# Designing a Minibinder Against an Alpha/Beta Fold Hydrolase

The target is an alpha/beta fold hydrolase from Pseudomonadota, and the sequence shown may be a single domain of it.

Target sequence: MPHFASPFVTASDAHPIRSRPPPREIGRFAETSSVRWLRRVFAVLNRTAPSASARLAYALLTRPPRVPERAWEAAIRAQAHTSALPFGTGRLAVYEWGTGPAVLLVHGWGARATHFGKLVPALVASGRRVVAFDAPAHGRSSGRHTTLPDFAEAVAAVAGHAGEIQSLIAHSFGVAMALWAQAEWGLRVQRQVLFSSLDHCQWVTEEFARLVDLPSAVIERGRQLMVERTNGRMTWDALSVADWLRQSTAPTLLLHDADDAEVPIHHFFNLMKACAQRPLDLHVTEGLGHHRLLGDAGVIARVMDFLHAPGH

Starting binder, a 68-residue minibinder: MPKTFEFEIGGFTFTIDIDGSTDDLIDSFLDQFDDYPDDMSDEDLETFLFILAAVLIINNADDDDDDD

The two are predicted to dock like this:
């Protein structure tokens, strides 16, 4: 379903030496015809009904797509103990595997808990309890649309429900939500692994505007609607992943693929620079892109090494 | 004058409530799109998006004071 609530850029033609990437690497926007048609819609609306254009942009940015679950995701989900956590006027789907110290998984925009599914067996085998959830309006959780403060609050709510969190693992926009939960909702973790992160949340709206060719005035109005409709619970300037990461004290592994076509590698370097006065463990891969690093055996081994390392 | 119109795309019926606010129309279209069980063909997607654009243009002509 070509639903452009996601901030992601479609697959890049910048992969000259790799074999053909798997369909999941291209993401939910592999249906590039939907981007072409959406550009046409916005081109007409921007000229004739710019208020409607801004409202459509807002709606797309607040409605995560629910892409079909892959067979391997369904298999790992079937092994979970599944429960529901009341949240707002609805419920969050919560998944648990294994026993032991808790690892909280936070997925990105338009994803779901089982996007981490290839990492789950290694975590369980290491004697850890894995806790994951579908964010509001994602996967099997309630709602069709959500806001950034609701997503961040949901991270904290699941963490509170799960008890003490030893480690946190987050991907993409989920990194922003997890760090914000730590900064503003009191979430504490002993270690964190941060995948494929952007350096500030407003960038997502800028990429959406670039993707569908929105004038500055239209996307500025869309951003303003987001602030208005969260009753001032957010400001775009305050949604700095770099600032939250700098303030975080947990030992951190920051991972990014150099060929990430959805979140360019300069976000990783910006985060590294912002944290120059604190130690970070860093890992850069090549040829895996935005998503495939979550299931790469070498990456999984690196994550497990980090989680086992003395900070004890 | 009827308040709602129906149209078919790919064998599935969609409805438009032309008296709704711009936000209500957008939400209705996107909710129905989300409920579409399979990926739309390029032709069906073009039709869907054309109808959406046309409805939003018509609705916005009447919606000058209600947008904040």
């Amino acid at each position: 379903m070509p639903h452009f609530a996601s901030p992601f850029v479609t697959a890049s033609d910048a992969h000259p030496i790799r074999s053909r990437p798997p369909p999941r690497e291209i993401g939910r926007f592999a249906e590039t015809s939907s981007v072409r048609w959406l550009r046409r819609v916005f081109a007409v609306l921007n000229r004739t009904a710019p208020s409607a254009s801004a409202r459509l942009a807002y709606a797309l940015l607040t409605r995560p797509p629910r892409v079909p679950e892959r067979a391997w995701e369904a298999a790992i989900r079937a092994q979970a103990h599944t429960s529901a956590l009341p949240f707002g006027t609805g419920r969050l789907a919560v998944y648990e595997w294994g026993t032991g110290p808790a690892v909280l998984l936070v997925h990105g925009w338009g994803a779901r808990a089982t996007h981490f599914g290839k990492l789950v067996p290694a975590l369980v085998a290491s004697g850890r309890r894995v806790v994951a959830f579908d964010a509001p309006a994602h996967g099997r959780s309630s709602g069709r649309h959500t806001t950034l403060p609701d997503f961040a609050e949901a991270v904290a709510a699941v963490a509170g429900h799960a008890g003490e969190i030893q480690s946190l693992i987050a991907h993409s926009f989920g990194v922003a939500m997890a760090l914000w939960a730590q900064a503003e909702w009191g979430l504490r973790v002993q270690r964190q692994v941060l995948f494929s992160s952007l350096d500030h949340c407003q960038w997502v709206t800028e990429e959406f505007a670039r993707l569908v060719d929105l004038p500055s005035a239209v996307i500025e109005r869309g951003r303003q609607l987001m602030v208005e409709r969260t009753n001032g619970r957010m400001t775009w300037d305050a949604l700095s992943v770099a600032d939250w990461l700098r303030q975080s004290t947990a030992p951190t592994l920051l991972l990014h693929d150099a060929d990430d076509a959805e979140v360019p590698i300069h976000h990783f370097f910006n985060l590294m620079k912002a944290c120059a006065q604190r130690p970070l463990d860093l890992h850069v891969t090549e040829g895996l892109g935005h998503h495939r690093l979550l299931g790469d055996a070498g990456v999984i081994a690196r994550v497990m090494d980090f989680l086992h390392a003395p900070g004890h | 004058m009827p308040k709602t119109f129906e149209f078919e795309i790919g064998g599935f019926t969609f409805t438009i409530d032309i008296d709704g606010s711009t936000d209500d129309l957008i939400d209705s279209f996107l909710d129905q799109f989300d409920d579409y069980p399979d990926d739309m063909s390029d032709e069906d997607l073009e039709t869907f998006l054309f109808i959406l654009a046309a409805v939003l243009i018509i609705n916005n002509a009447d919606d000058d004071d209600d947008d904040d």

Every structure, contact and outcome described here was computed, and nothing was measured in a laboratory.

## The middle of helix 2

The first mutant carried L49I, a change in the middle of the binder's second helix. Predicted binding was reduced, so the starting design remained the parent. In that parent, the binder's L49 rested against the target's W37, a large aromatic residue. With isoleucine, the model did not settle on a reliable placement, so the new contacts cannot be read. Both side chains are greasy and similar in size, which suggests that the shape of the side chain mattered here, not its polarity.

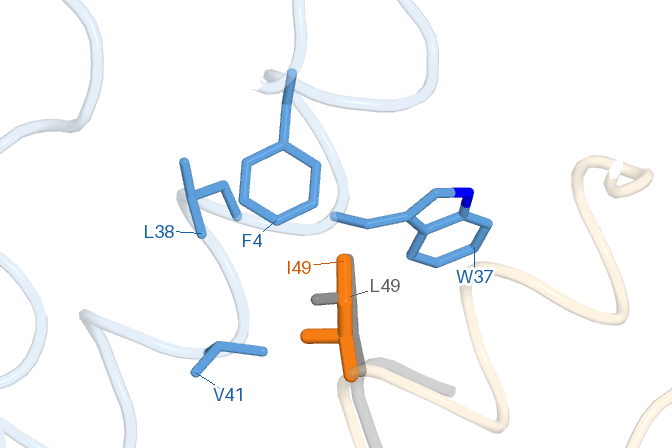
Close-up of L49I, with the old side chain in gray, the new one in orange and the target's F4, W37, L38 and V41 in blue. Each close-up shows one of several predicted models, with close polar atoms joined by dashes; the text counts only contacts that most of the models share.

The next mutant tested T47E, two residues earlier on the same helix. The change was expected to hurt, and the starting design stayed in place. Neither the threonine nor the glutamate had a lasting contact with the target, so the interface itself does not explain the result. One possibility is that another negative charge was unwelcome in a binder already rich in acidic residues.

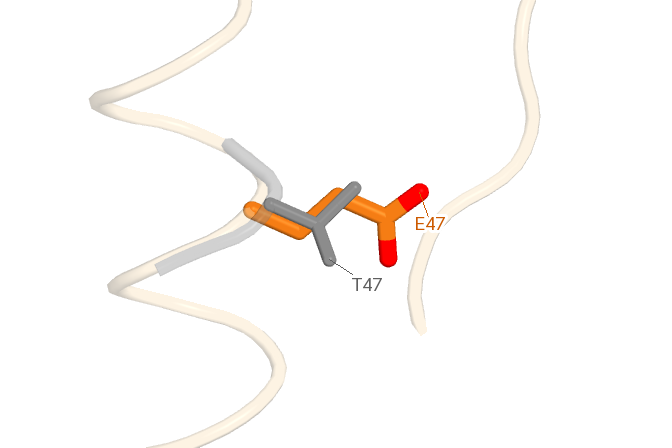
Close-up of T47E, where no target residue is close enough to be drawn.

Position 49 was then changed again, this time by L49D. The modelled interface deteriorated sharply, and the parent was kept. The leucine's contact with the target's W37 was again the one at stake, and again the model gave no dependable placement for the mutant. A likely reason is that aspartate is small and charged, a poor substitute for a greasy side chain against an aromatic surface.

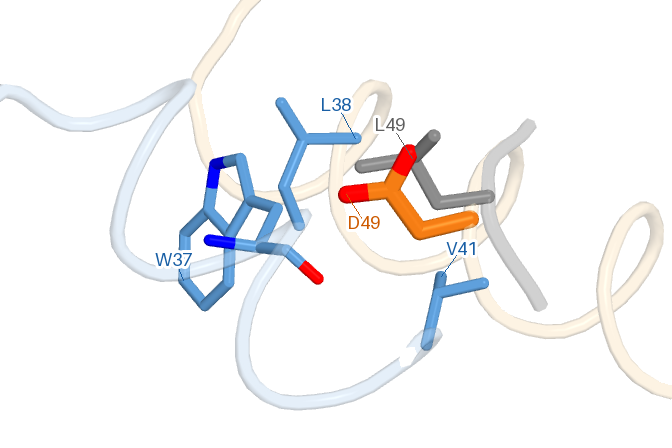
Close-up of L49D, with the target's W37, L38 and V41.

## From helix 1 to the tail

D31P moved the test to the binder's first helix. This mutant was much less likely to bind, by the model, and the starting design was retained. In the parent, D31 formed salt bridges with the target's R63 and R144, lay against R144, and also made a hydrogen bond to R144 through its own backbone. No trustworthy arrangement was predicted for the proline version. Proline carries no charge and tends to disrupt helices, so either effect, or both, could lie behind the loss.

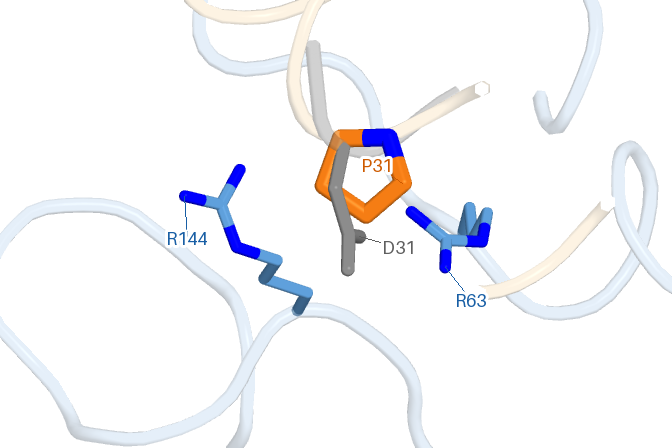
Close-up of D31P, with the variant laid onto the earlier design's pose and the target's R63 and R144 shown.

Next came D62K, near the end of helix 2, where the binder runs into a tail of consecutive aspartates. Predicted binding was improved, and this mutant became the new parent. Neither the aspartate nor the lysine had a steady contact with the target, so the benefit cannot be traced to a new bond across the interface. Perhaps the positive charge eased the crowding of negative charges within the binder's own tail.

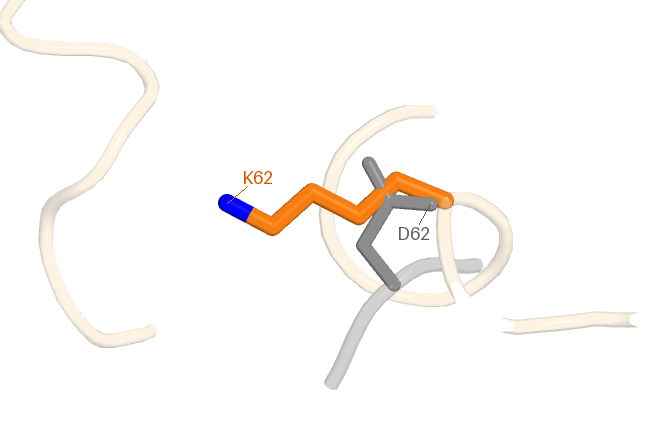
Close-up of D62K, where no target residue is close enough to be drawn.

With D62K in place, P37Q altered the loop joining the binder's two helices. The change was predicted to reduce affinity, and the D62K design remained the parent. Position 37 had no lasting target contact before or after. Proline is more rigid than glutamine, so a looser connection between the helices is a plausible cause, though the contacts neither support nor exclude it.

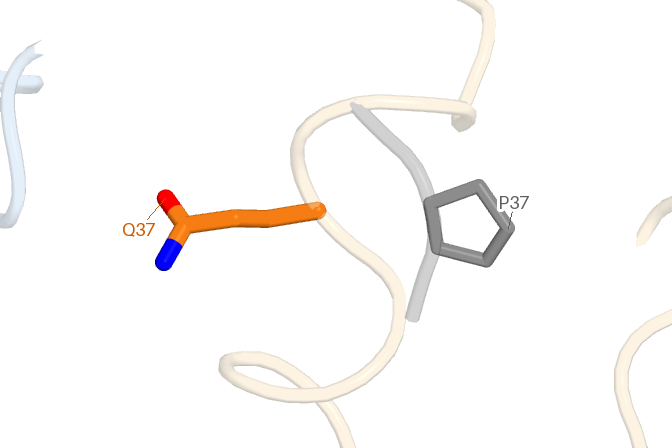
Close-up of P37Q, with the old binder laid onto the new pose and no target residue close enough to be drawn.

## Back along helix 1

I26M changed a greasy residue on the binder's first helix. Its effect on predicted binding was strongly negative, and the parent did not change. I26 had nestled against R55 and L56 of the target, but the model could not place the methionine version with confidence. Methionine is also greasy, so lost hydrophobicity is not an obvious explanation. The difference may lie in shape, since methionine is longer and more flexible, while isoleucine is compact and branched.

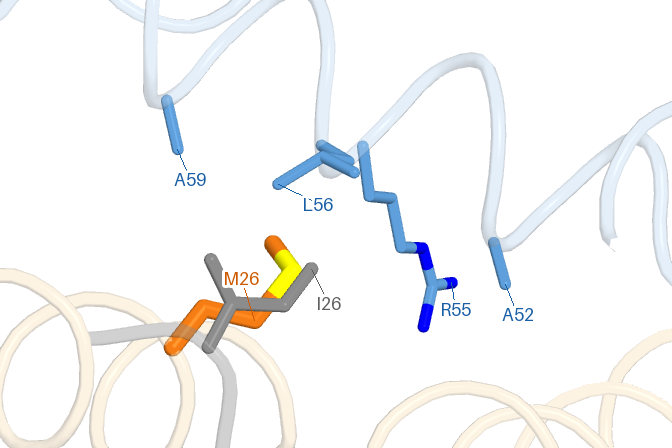
Close-up of I26M, with the target's A52, R55, L56 and A59.

D31P was then tried a second time, now in the design carrying D62K. Once more the modelled interface was much worse, and the parent held its place. Here D31 still paired with the target's R63 and R144 and lay against R144, although its backbone hydrogen bond was no longer listed. The proline version again lacked a reliable placement. The same large loss in two parents strengthens the case against proline here, but it still does not separate the missing charge from the disturbed helix.

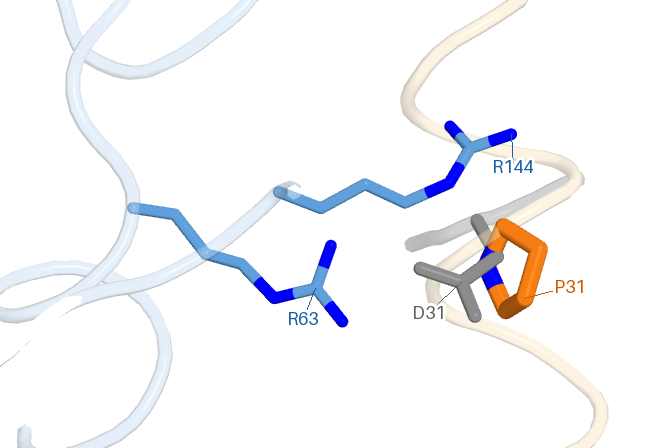
Close-up of D31P in the D62K design, with the variant laid onto the earlier design's pose and the target's R63 and R144 shown.

## Helix 2, from its start to its middle

D42G removed an acidic side chain near the start of the binder's second helix. This mutant was less likely to bind, by the model, and was not kept. In the parent, D42 made a hydrogen bond to the target's S33. The glycine had only a marginal contact with W37, and elsewhere the binder's I57 lost its contact with the target's L45. Glycine has no side chain with which to replace the lost hydrogen bond, which probably accounts for part of the decline.

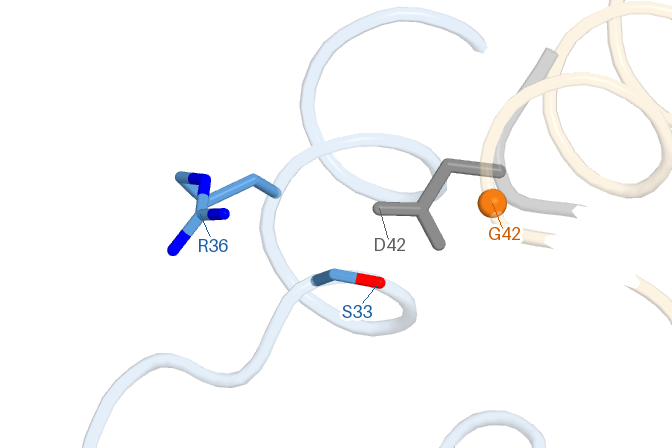
Close-up of D42G, with the target's S33 and R36.

F50A replaced a large aromatic residue with a small one, midway along the same helix. Predicted binding was essentially unchanged, and the parent stayed as it was. F50 had leaned on the target's W37 and R40, and the alanine kept no steady contact with either. The binder's D34 also lost its salt bridge with R144. Those losses would suggest a weaker interface, so the contacts do not explain the level result. They do hint that F50 contributed less than its size implies.

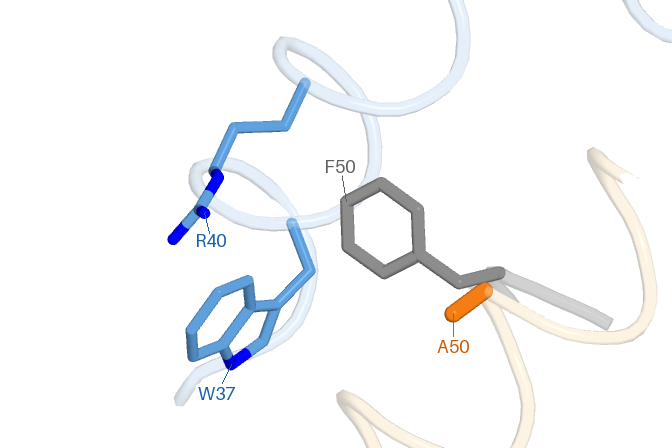
Close-up of F50A, with the target's W37 and R40.

## The charged side of helix 1

D35R reversed a charge toward the end of the binder's first helix. The change was predicted to hurt, and the D62K design remained the parent. D35 had formed a salt bridge with the target's R144, whereas the new arginine found no lasting partner. The likely reason is simple: two positive side chains repel each other, while an aspartate and an arginine attract.

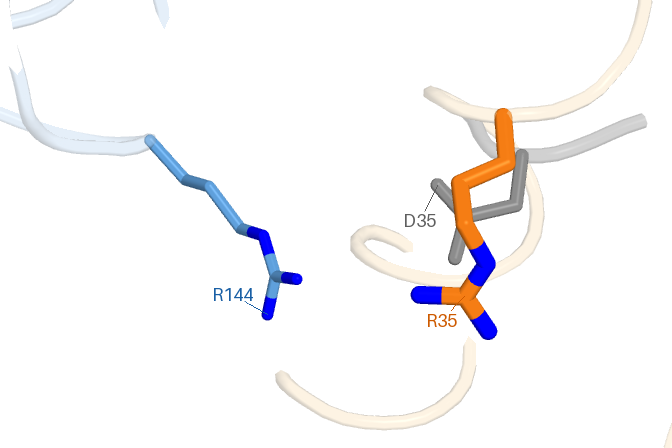
Close-up of D35R, with the target's R144.

D23Y changed another acidic residue, near the beginning of helix 1. The model expected a large drop in affinity, so the parent was retained. D23 had formed salt bridges with R55 and R229 of the target and rested against R55. The tyrosine touched R55, Y58 and R229, a broader set of neighbors, but it could not restore the charge pairing. Nearby, the binder's T22 gained a hydrogen bond to R55 and lost its contact with A52. The missing negative charge is the most straightforward explanation, and extra surface contact evidently did not make up for it in the prediction.

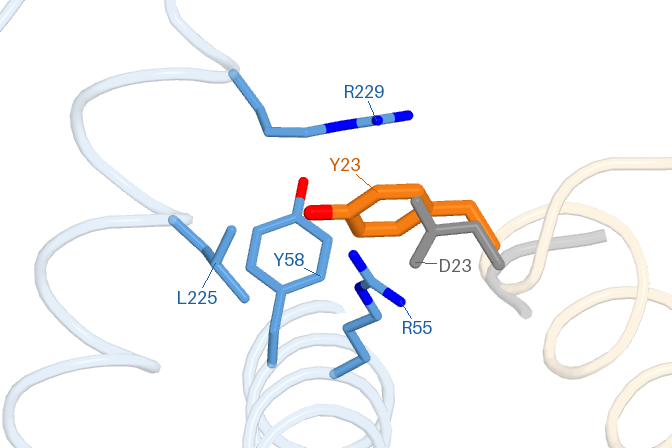
Close-up of D23Y, with the target's R55, Y58, L225 and R229.

## Helix 2 and the tryptophan

L45F enlarged a greasy side chain in the first half of helix 2. Predicted binding was reduced, and the parent was left alone. Both the leucine and the phenylalanine sat against the target's S34, and the binder's L49 even picked up a contact with L38. Nothing in those contacts accounts for the decline. The bulkier ring may have fitted poorly, but that is only a guess.

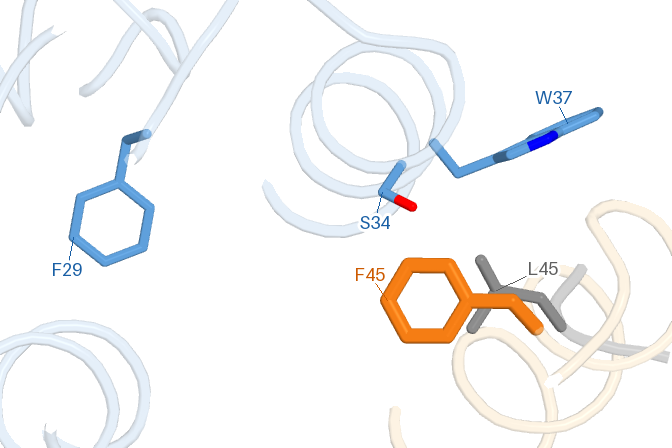
Close-up of L45F, with the target's F29, S34 and W37.

L49F returned to the position that had already been tested with isoleucine and aspartate. The modelled interface improved, and this mutant, which also carried D62K, became the new parent. The leucine had touched only W37 of the target, while the phenylalanine reached W37, L38 and V41. Around it, D42 gained a hydrogen bond to W37, L45 shifted from S34 to S33, and I57 lost its contact with L45. The probable advantage is that a larger aromatic side chain covered more of this greasy patch.

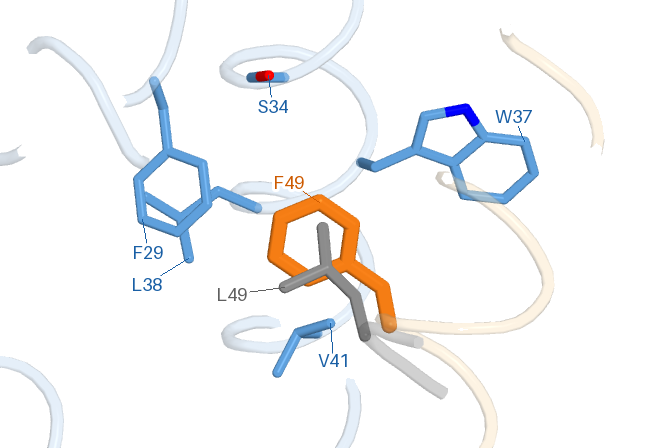
Close-up of L49F, with the target's F29, S34, W37, L38 and V41.

## Two acidic positions

D23E kept the negative charge on helix 1 but lengthened the side chain that carried it. Even so, predicted binding was reduced, and the L49F design remained the parent. The glutamate preserved both salt bridges, with the target's R55 and R229, and also lay against R229. However, the whole binder shifted in its modelled position: D63 gained a salt bridge with R55, and T22 lost its contact with A52. The extra length may have forced that shift, in which case charge alone was not enough at this position.

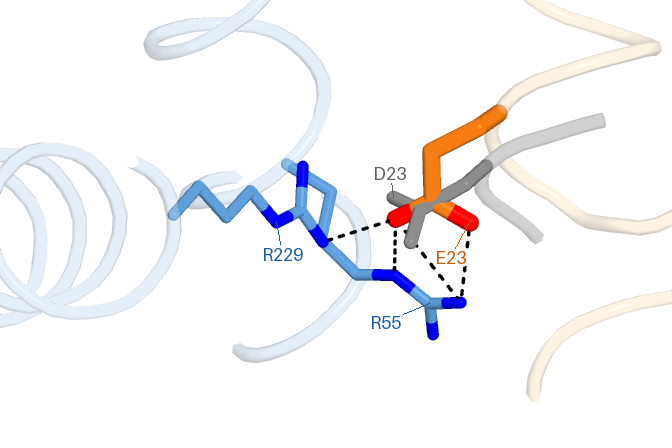
Close-up of D23E, with the target's R55 and R229.

E46K reversed a charge on helix 2, just before the phenylalanine at 49. It was expected to enhance affinity, and it joined D62K and L49F in the parent. The side chain at 46 lay against the target's W37 both before and after, so the lysine kept the existing contact. The binder's A53 also gained a contact with V41. These contacts explain the gain only in part. Less negative charge within a very acidic binder may also have helped.

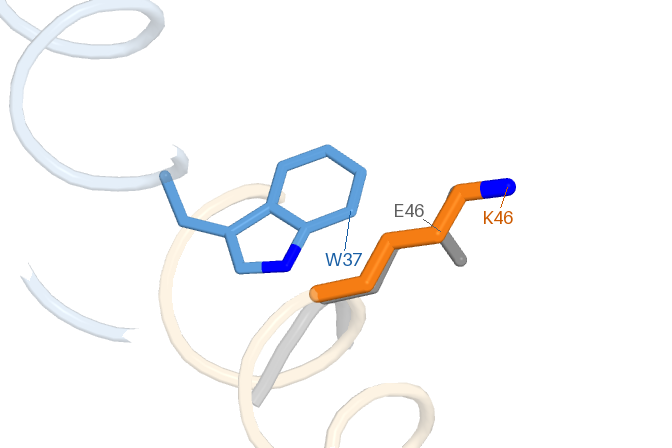
Close-up of E46K, with the target's W37.

## The final design

The best design carried three changes: D62K, L49F and E46K. Together they gave a large predicted improvement over the starting binder, and each had also been predicted to help when it was added to its own parent.

Final binder sequence: MPKTFEFEIGGFTFTIDIDGSTDDLIDSFLDQFDDYPDDMSDEDLKTFFFILAAVLIINNAKDDDDDD

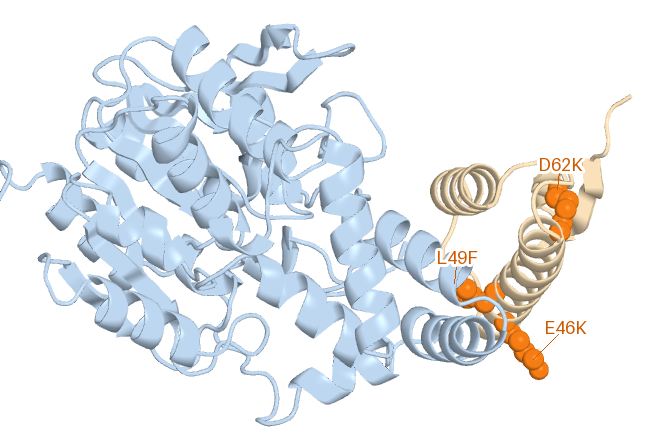
The whole final complex, with the target in pale blue, the binder in pale orange and the side chains that differ from the start as orange spheres.

## What this target wants from a binder

The predictions favor a binder whose two helices do different jobs. Helix 1 faces a row of target arginines and needs negative charge in the right places. Aspartate is preferred at 23, where it pairs with R55 and R229. Tyrosine lost the charge and did far worse, while glutamate kept it and still fell short, so length seems to count too. Aspartate also suits 35, opposite R144, and 31, opposite R63 and R144. Proline should be avoided at 31, though whether for its lack of charge or its effect on the helix is unresolved. Between these charges, isoleucine at 26 fills a spot beside R55 and L56 that methionine did not fill as well.

Helix 2 covers a greasier patch around W37, L38 and V41. Position 49 is its center: phenylalanine was favored over leucine, while isoleucine and aspartate were both worse than leucine. Bigger is not always better, however, since phenylalanine at 45 was predicted to hurt, and trimming F50 to alanine made little difference. Aspartate at 42 is worth keeping for its hydrogen bond to S33, and lysine at 46 can lie against W37.

Some useful positions never touch the target. Lysine at 62 was favored, while glutamate at 47 and glutamine at 37 were not, for reasons the contacts leave open. The broad lesson is to place negative charge where it meets an arginine, and to be wary of adding it elsewhere.